# Side-chain substitutions in a minibinder against a bacterial cis-CaaD-like tautomerase

The surface this binder covers is built mainly from two helical stretches and their neighbouring loops, where aliphatic and aromatic side chains lie among polar and charged ones. It belongs to a bacterial tautomerase cis-CaaD-like domain-containing protein, and the sequence shown may be just one domain. Every structure and binding outcome here comes from computation, not experiment.

Target sequence: MPLWKVYHPENAFTDDDKTAIAQHITALYTSVLPPFYVGVIFEAVPKHAFYIGGKQTDTFVRLSVDHIAKQLKDEEKKQQFLAVVARILAPYVADRGLRWEIHIDETPFDLWTIQGLRPPVPGTPESEKWRKEDKPSAY

Starting minibinder, 65 residues: SNFDKALNFLGVMLFTDDDADIQRAADTHKEQMRPILTQDLDDAIEGLANSSDEAVNRVFDLIMQ

The predicted pose of the binder on its target:
Amino acid sequence: MPLWKVYHPENAFTDDDKTAIAQHITALYTSVLPPFYVGVIFEAVPKHAFYIGGKQTDTFVRLSVDHIAKQLKDEEKKQQFLAVVARILAPYVADRGLRWEIHIDETPFDLWTIQGLRPPVPGTPESEKWRKEDKPSAY
Amino acid sequence: SNFDKALNFLGVMLFTDDDADIQRAADTHKEQMRPILTQDLDDAIEGLANSSDEAVNRVFDLIMQ
Repeated sequence: MPLWKVYHPENAFTDDDKTAIAQHITALYTSVLPPFYVGVIFEAVPKHAFYIGGKQTDTFVRLSVDHIAKQLKDEEKKQQFLAVVARILAPYVADRGLRWEIHIDETPFDLWTIQGLRPPVPGTPESEKWRKEDKPSAY
Repeated sequence: SNFDKALNFLGVMLFTDDDADIQRAADTHKEQMRPILTQDLDDAIEGLANSSDEAVNRVFDLIMQ
């Protein structure tokens, strides 16, 4: 359900950094979603392919997040979410002097499959089965 | 880790739409937080229901101390 794409300079993050970031992002969702719904992708981008303000950079991290089917409608919840994100990322970006930017897109539930299966509507027995088993299953 | 426990807790608060469900989630996680549960942390958790950036940061700070 949540997809996080992290575009970063080639030398910004160690493998341990990536593991920690991915685990923290996953922990944000797994009290309400099964872990297999959470995807985190790290894309190392060479300086010659990464431009901010028309200039090449190797000191900028750009995050693109898509929330499928689980959306923040309340402005206060949005602000809290962004504050939590900043707290997760600070040791890896702001505290290291890296500039960073994130945005969250929201995608309709109806255009989503996992292994060709339509995810069950939240609050149904099938949704609870998927959550408990941490895998998709036919229903 | 206490950080990931804080994230689990905050995820419930963020993605649960009903205030009664938020209070039940807080009560359910209370036992896991008992060793570090102070009046300051309890007050910060109640502040989450009123939604502020400060409330989120205070919960993290209190759990991580």

The binder's first helix runs across both stretches. Its Phe3 and Leu7 lie against target His24 and Ile88, while its Leu14 and Phe15 meet target Phe81. The binder's fourth helix covers target Gln80, Ala83, Val84 and Arg87. Each mutant is made from, and compared with, the template, meaning the best design so far.

## Mutant 1: Leu14→Ile, Ser51→Gly, Asp53→Val

With Leu14→Ile, Ser51→Gly and Asp53→Val, the binder is predicted to outperform the starting template by a wide margin. Ile14 keeps target Gln80 and Phe81 and trades Lys77 for Val84. In the binder's loop, Gly51 largely lets go of target Glu76, while Val53 settles against target Gln79, which the aspartate only grazes. Hydrogen bonds appear from the binder's Ser52 backbone to target Gln80 and from its Asn57 to target Arg87.

Better nonpolar fit and a more pliable loop may both help, though no substitution is isolated. All three are carried forward.

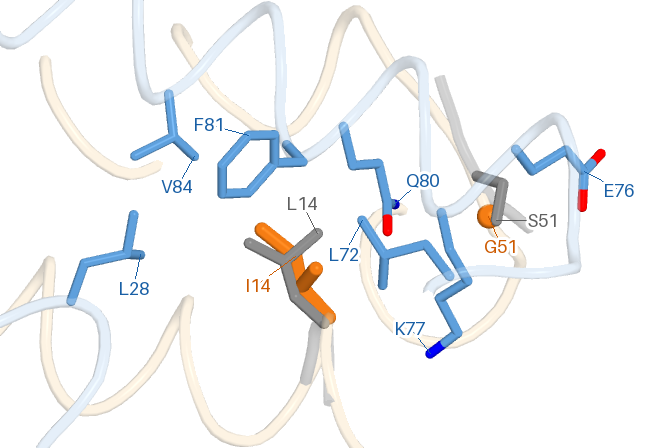
Leu14→Ile and Ser51→Gly near target Glu76, Gln80, Phe81 and Val84, with old side chains gray, new ones orange and target residues blue. These views use one predicted model apiece and draw its polar contacts as dashes; the text follows the consensus of the predictions, so the two can differ.

## Mutant 2: Leu7→Met, Asn57→Glu

Once Leu7→Met and Asn57→Glu are in place, the binder is expected to hold the target more loosely. Met7 reaches target Val84 but leaves His24, and Glu57 makes a salt bridge with target Arg87. Meanwhile binder Phe3 loses target Arg87 and Ile88, and binder Asp4 loses its hydrogen bond to target His24. The new charge pair apparently cannot offset the disturbed first helix.

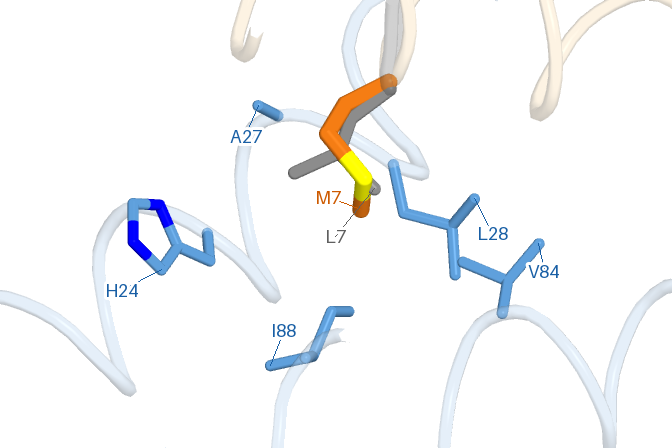
Leu7→Met among target His24, Ala27, Leu28, Val84 and Ile88.

## Mutant 3: Ile14→Leu, Gln23→Glu, Asp43→Lys

The Ile14→Leu, Gln23→Glu and Asp43→Lys mutant is predicted to bind far less strongly. Leu14 shifts from target Val84 back to Lys77, and the backbone of binder Met13 loses its hydrogen bond to that lysine. Binder positions 23 and 43 make no lasting target contact before or after. The visible changes point toward position 14, although the altered charges could act indirectly.

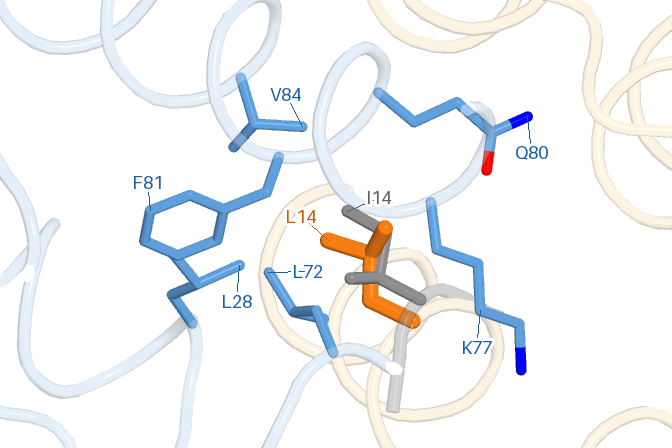
Ile14→Leu beside target Lys77, Gln80, Phe81 and Val84.

## Mutant 4: Phe15→Trp, Leu48→Asn

Phe15→Trp with Leu48→Asn is modelled as a much worse binder. Trp15 occupies the same pocket as phenylalanine, formed by target Tyr29, Val32, His67, Lys70, Leu72 and Phe81. It gains a hydrogen bond to the target's Leu28 backbone and loses one to Lys70. Binder position 48 still bonds to target Gln80. These contacts do not explain so large a drop; crowding by the bigger ring is one possibility.

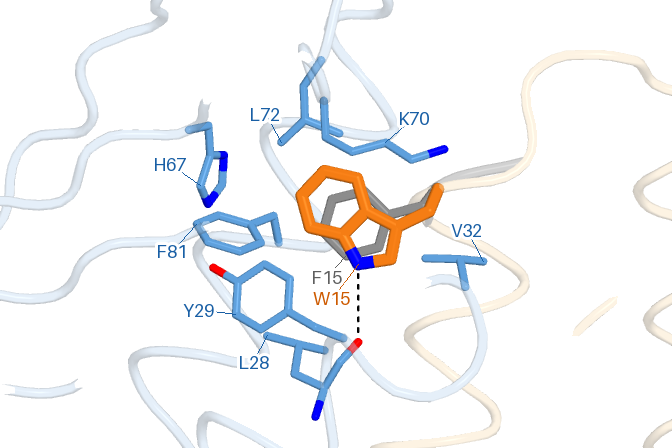
Phe15→Trp among target Leu28, Tyr29, Val32, His67 and Phe81.

## Mutant 5: Phe3→Gln, Leu7→Ala, Phe15→Ile

With Phe3→Gln, Leu7→Ala and Phe15→Ile, predicted affinity sinks below the template's. Gln3 keeps only target His24, Ala7 no longer reaches target His24 or Ile88, and Ile15 gives up target Val32, His67 and Leu72. Binder Asn8 gains hydrogen bonds to target Thr30 and Ser31, but these seem a poor exchange for nonpolar coverage along the first helix.

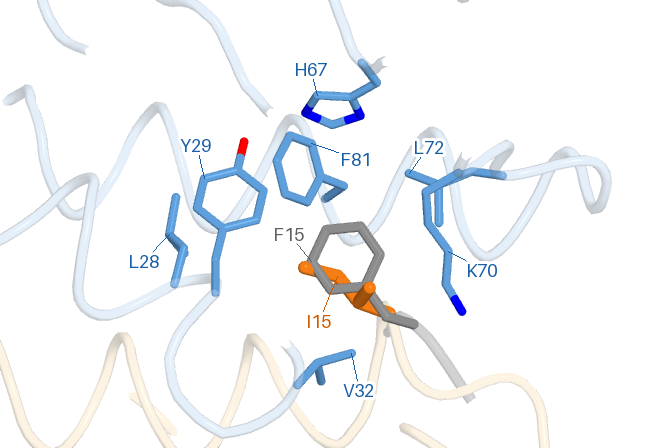
Phe15→Ile with target Tyr29, Val32, His67, Leu72 and Phe81.

## Mutant 6: Phe3→Asp, Ile14→Leu, Val56→Ala

For Phe3→Asp, Ile14→Leu and Val56→Ala, computed affinity is far lower than the template's. Asp3 only brushes target His24, and Ala56 loses target Ala83 and Val84, so reduced hydrophobic burial is a likely cause. Here Leu14 has the same partners as isoleucine, including target Val84. Reaching that valine is therefore not unique to isoleucine.

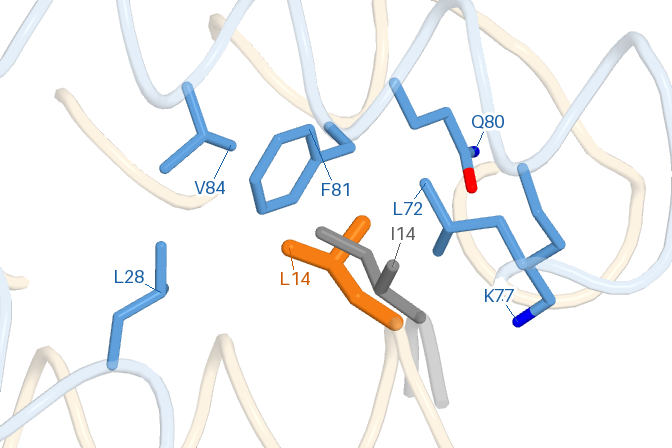
Ile14→Leu near target Gln80, Phe81 and Val84.

## Mutant 7: Phe3→Ala, Asp17→Tyr

Carrying Phe3→Ala and Asp17→Tyr, the binder is predicted to fall well short of the template. Alanine cannot span target His24, Arg87 and Ile88 as the ring does. In the binder's loop, Tyr17 exchanges a salt bridge with target Lys70 for contacts with target Lys73 and the Gln71 backbone. Either the missing ring or the missing charge could be responsible.

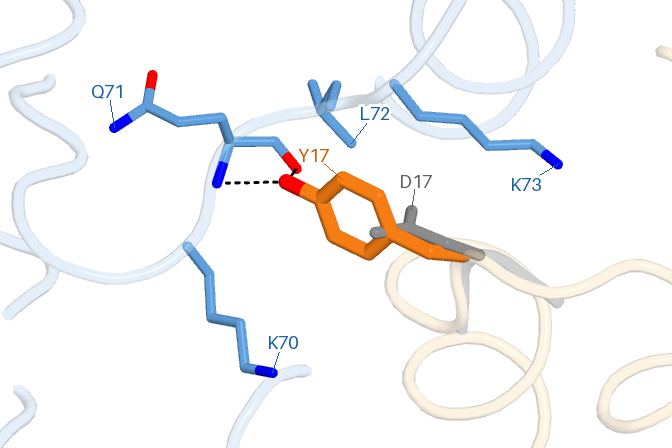
Asp17→Tyr beside target Lys70, Gln71, Leu72 and Lys73.

## Mutant 8: Pro35→Asp, Asn57→Asp

Once Pro35→Asp and Asn57→Asp are made, modelled binding becomes much looser. Asp57 loses the asparagine's hydrogen bond to target Arg87 and forms no salt bridge, a reminder that opposite charges need suitable geometry to pair. Binder Phe60 also leaves target Val84. Binder position 35 stays off the interface, though removing its proline might loosen the loop.

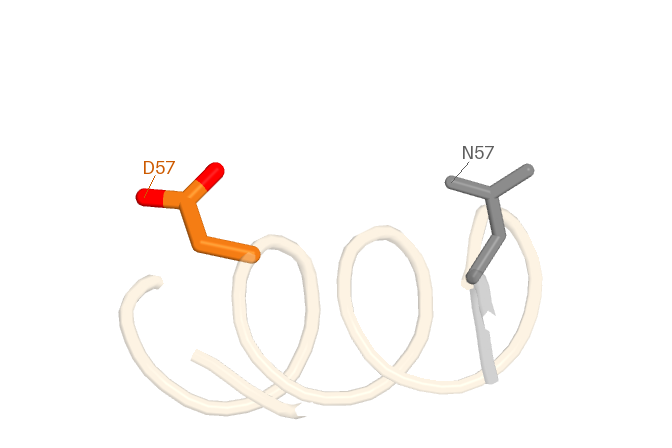
Asn57→Asp, with the old binder laid onto the new pose and no target residue close enough to draw.

## Mutant 9: Met13→Tyr, Leu48→Ala

The Met13→Tyr and Leu48→Ala mutant is predicted to bind more strongly. Tyr13 retains the backbone hydrogen bond to target Lys77 and now also rests against that lysine and target Gln80. Ala48 preserves the backbone bond to Gln80, and binder Asp17 gains a salt bridge with target Lys77. Some contacts lapse, including that of binder Phe3 with target Arg87.

A flat ring plausibly suits the carbon stems of lysine and glutamine, and the alanine may give it room. Both substitutions join the template.

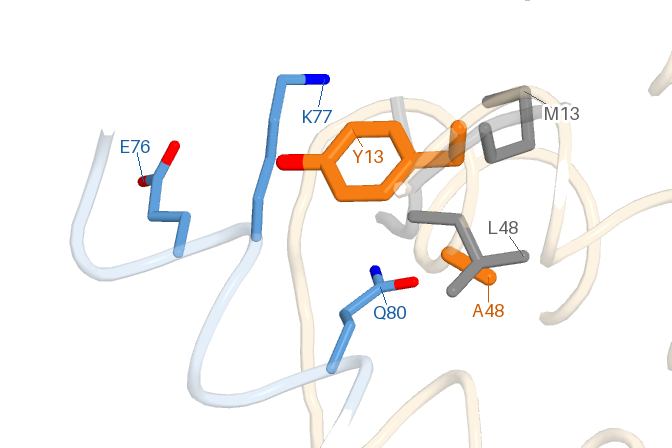
Met13→Tyr and Leu48→Ala near target Glu76, Lys77 and Gln80.

## Mutant 10: Phe3→Asn, Thr16→Leu, Phe60→Gln

Phe3→Asn, Thr16→Leu and Phe60→Gln together give a much poorer predicted binder. Asn3 loses target Ile88 and scarcely meets His24, while binder Tyr13 stops resting on target Lys77 and Gln80. Leu16 adds target Val32 and Gln60 adds target Val84, but these gains apparently matter less than the aromatic contacts given up.

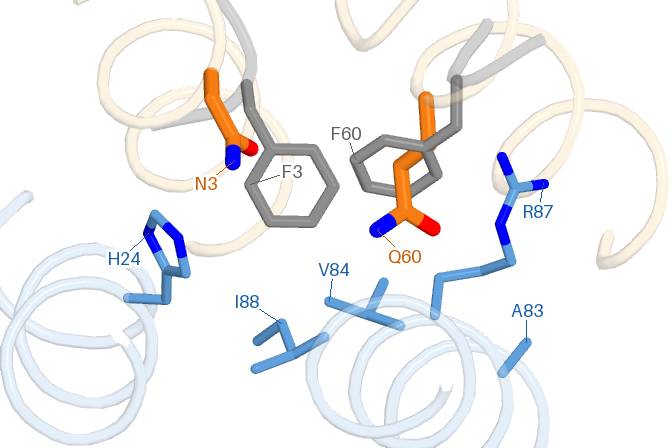
Phe60→Gln and Phe3→Asn around target His24, Val84, Arg87 and Ile88.

## Mutant 11: Asn8→Tyr, Val53→Ser

With Asn8→Tyr and Val53→Ser, expected affinity drops far below the template's. Tyr8 lies against target Thr30 and Ser31 but forfeits the hydrogen bonds to Ser31 and the target's Ala27 backbone. The small, polar Ser53 releases target Gln79 and Gln80. The first and fourth helices each lose a hold, and either loss may contribute.

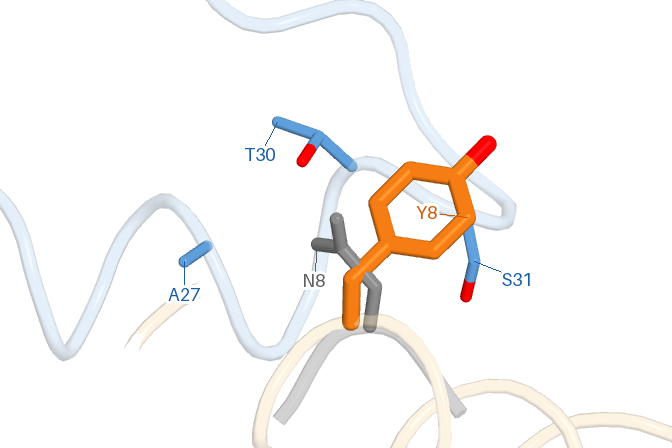
Asn8→Tyr beside target Ala27, Thr30 and Ser31.

## Mutant 12: Asn8→Met, Phe15→Val

For Asn8→Met and Phe15→Val, modelled affinity is much lower than the template's. Met8 touches target Ala27, but its side chain cannot donate asparagine's hydrogen bond. Val15 picks up target Leu28 while losing His67 and Leu72. Valine is probably too short to fill the pocket, despite its hydrophobic character.

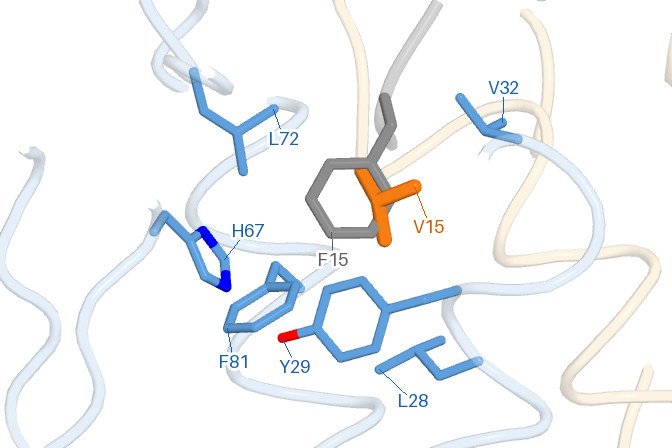
Phe15→Val among target Leu28, Tyr29, His67, Leu72 and Phe81.

## Mutant 13: Phe3→Ile, Ala48→Ser, Val56→Tyr

Given Phe3→Ile, Ala48→Ser and Val56→Tyr, the binder is predicted to underperform the template substantially. Ile3 misses target Ile88, and Ser48 loses the backbone bond to target Gln80. Tyr56 adds target Val84, yet its neighbours suffer: binder Val53 leaves target Gln79, and binder Asn57 loses a hydrogen bond to target Arg87. The bulky tyrosine may displace the fourth helix.

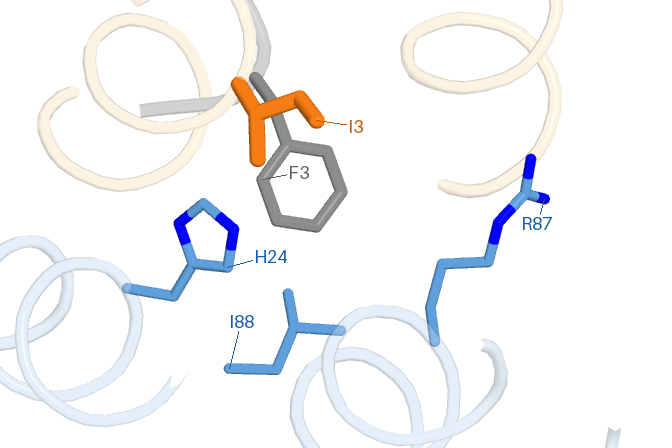
Phe3→Ile near target His24, Arg87 and Ile88.

## Mutant 14: Asn8→His, Val12→Ser

Once Asn8→His and Val12→Ser are introduced, the binder is expected to bind about as before. His8 hydrogen-bonds to target Thr30 in place of Ala27, and Ser12 adds a backbone bond to target Ser31, which valine only skims. Losses elsewhere, such as binder Leu7 leaving target Leu28, may cancel the gains. This polar patch seems to accept more than one bonding pattern, and the template stays unchanged.

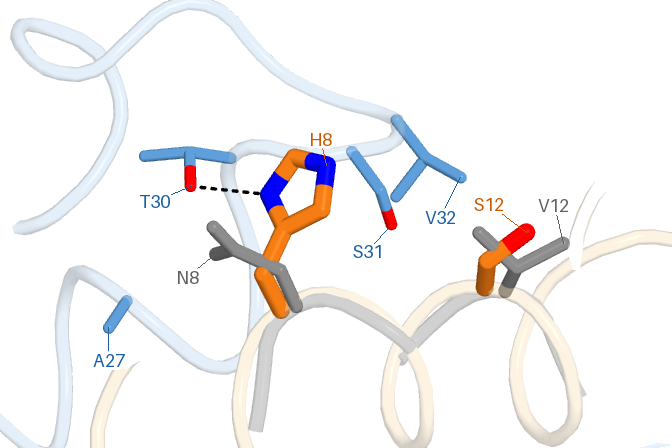
Asn8→His and Val12→Ser alongside target Ala27, Thr30, Ser31 and Val32.

## Mutant 15: Phe3→Ile, Asp4→Glu, Phe15→Leu

The Phe3→Ile, Asp4→Glu and Phe15→Leu mutant is computed to bind less strongly. Ile3 again misses target Ile88, and the longer Glu4 loses the hydrogen bond to target His24. Leu15 exchanges target His67 and Leu72 for Leu28 and Lys70. Like isoleucine and valine at this position, leucine seems unable to reproduce the ring's reach.

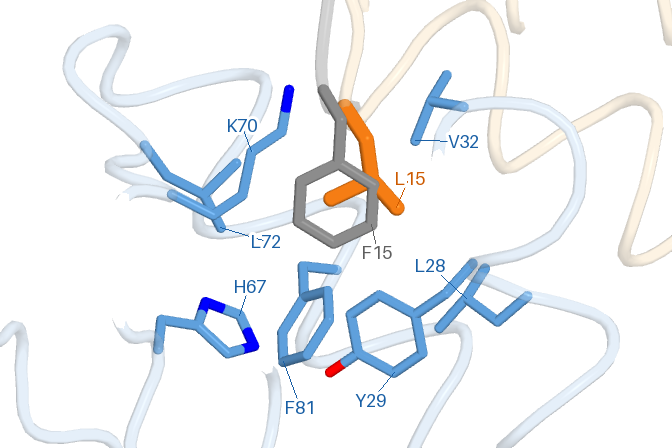
Phe15→Leu among target Leu28, His67, Lys70, Leu72 and Phe81.

## Mutant 16: Tyr13→Trp, Ala48→Gly

Tyr13→Trp with Ala48→Gly yields a far weaker binder in the prediction. Trp13 makes only glancing contact with target Lys77 and Gln80, and both substituted positions lose their backbone hydrogen bonds to the target. The larger ring may not fit where tyrosine does, and glycine may destabilize the binder's third helix.

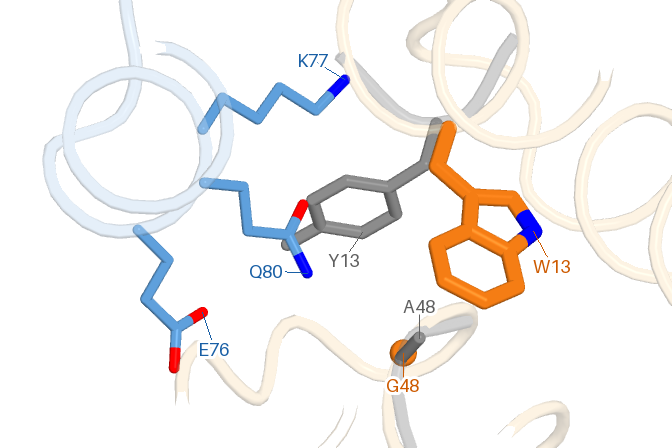
Tyr13→Trp and Ala48→Gly near target Glu76, Lys77 and Gln80.

## Mutant 17: Phe15→Glu, Val53→Ser, Asp61→Thr

With Phe15→Glu, Val53→Ser and Asp61→Thr, predicted affinity falls far beneath the template's. The mutant cannot be placed reliably on the target, so only the old contacts guide interpretation. Glu15 would put a charge into a largely nonpolar pocket, Ser53 would offer less surface to target Gln79 and Gln80, and Thr61 cannot keep the salt bridge with target Arg87.

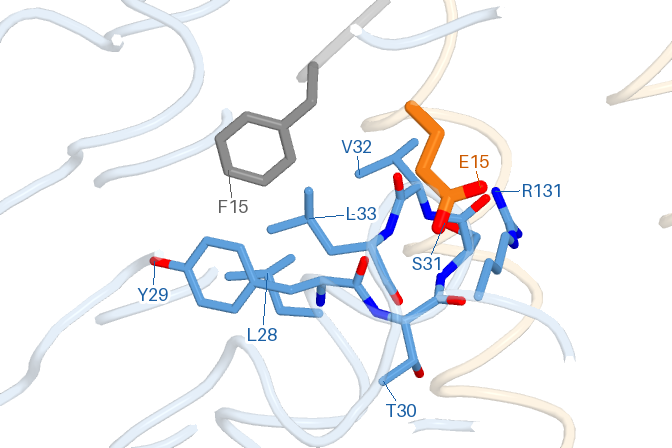
Phe15→Glu, with the mutant laid onto the earlier design's pose, near target Leu28, Tyr29, Val32 and Arg131.

## What this target wants from a binder

The best design overall is mutant 9, which carries Met13→Tyr, Leu14→Ile, Leu48→Ala, Ser51→Gly and Asp53→Val. It is predicted to bind far better than the start, and its interface is modelled with confidence.

Final sequence: SNFDKALNFLGVYIFTDDDADIQRAADTHKEQMRPILTQDLDDAIEGAANGSVEAVNRVFDLIMQ

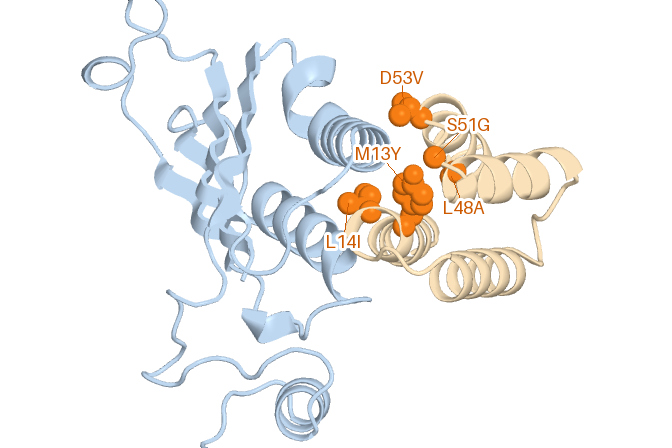
The whole final complex, with the target pale blue, the binder pale orange and side chains that differ from the start as orange spheres.

Because every mutant combines substitutions, preferences at single positions are inferences. Along the binder's first helix, the predictions favor a hydrophobic face: Phe3 and Leu7 over target His24 and Ile88, Leu10 on target Val84, Ile14 beside target Phe81, and Phe15 reaching target His67 and Leu72. Binder position 8 appears to suit a hydrogen-bonding residue such as asparagine or histidine.

Around target Lys77, Gln79 and Gln80, they favor a binder with Tyr13 paired with a small Ala48, an acidic Asp17, and Gly51 accompanied by compact, nonpolar Val53 and Val56. Target Arg87 is met by a hydrogen bond from binder Asn57, the ring of Phe60 and a salt bridge from Asp61.

The predictions disfavor binders that replace Phe3 or Phe15, put tryptophan at 13 or 15, serine at 53 or an acid at 57, or resize Val56 to alanine or tyrosine. Overall, they favor keeping the closely fitted nonpolar face intact over trading it for extra polar contacts.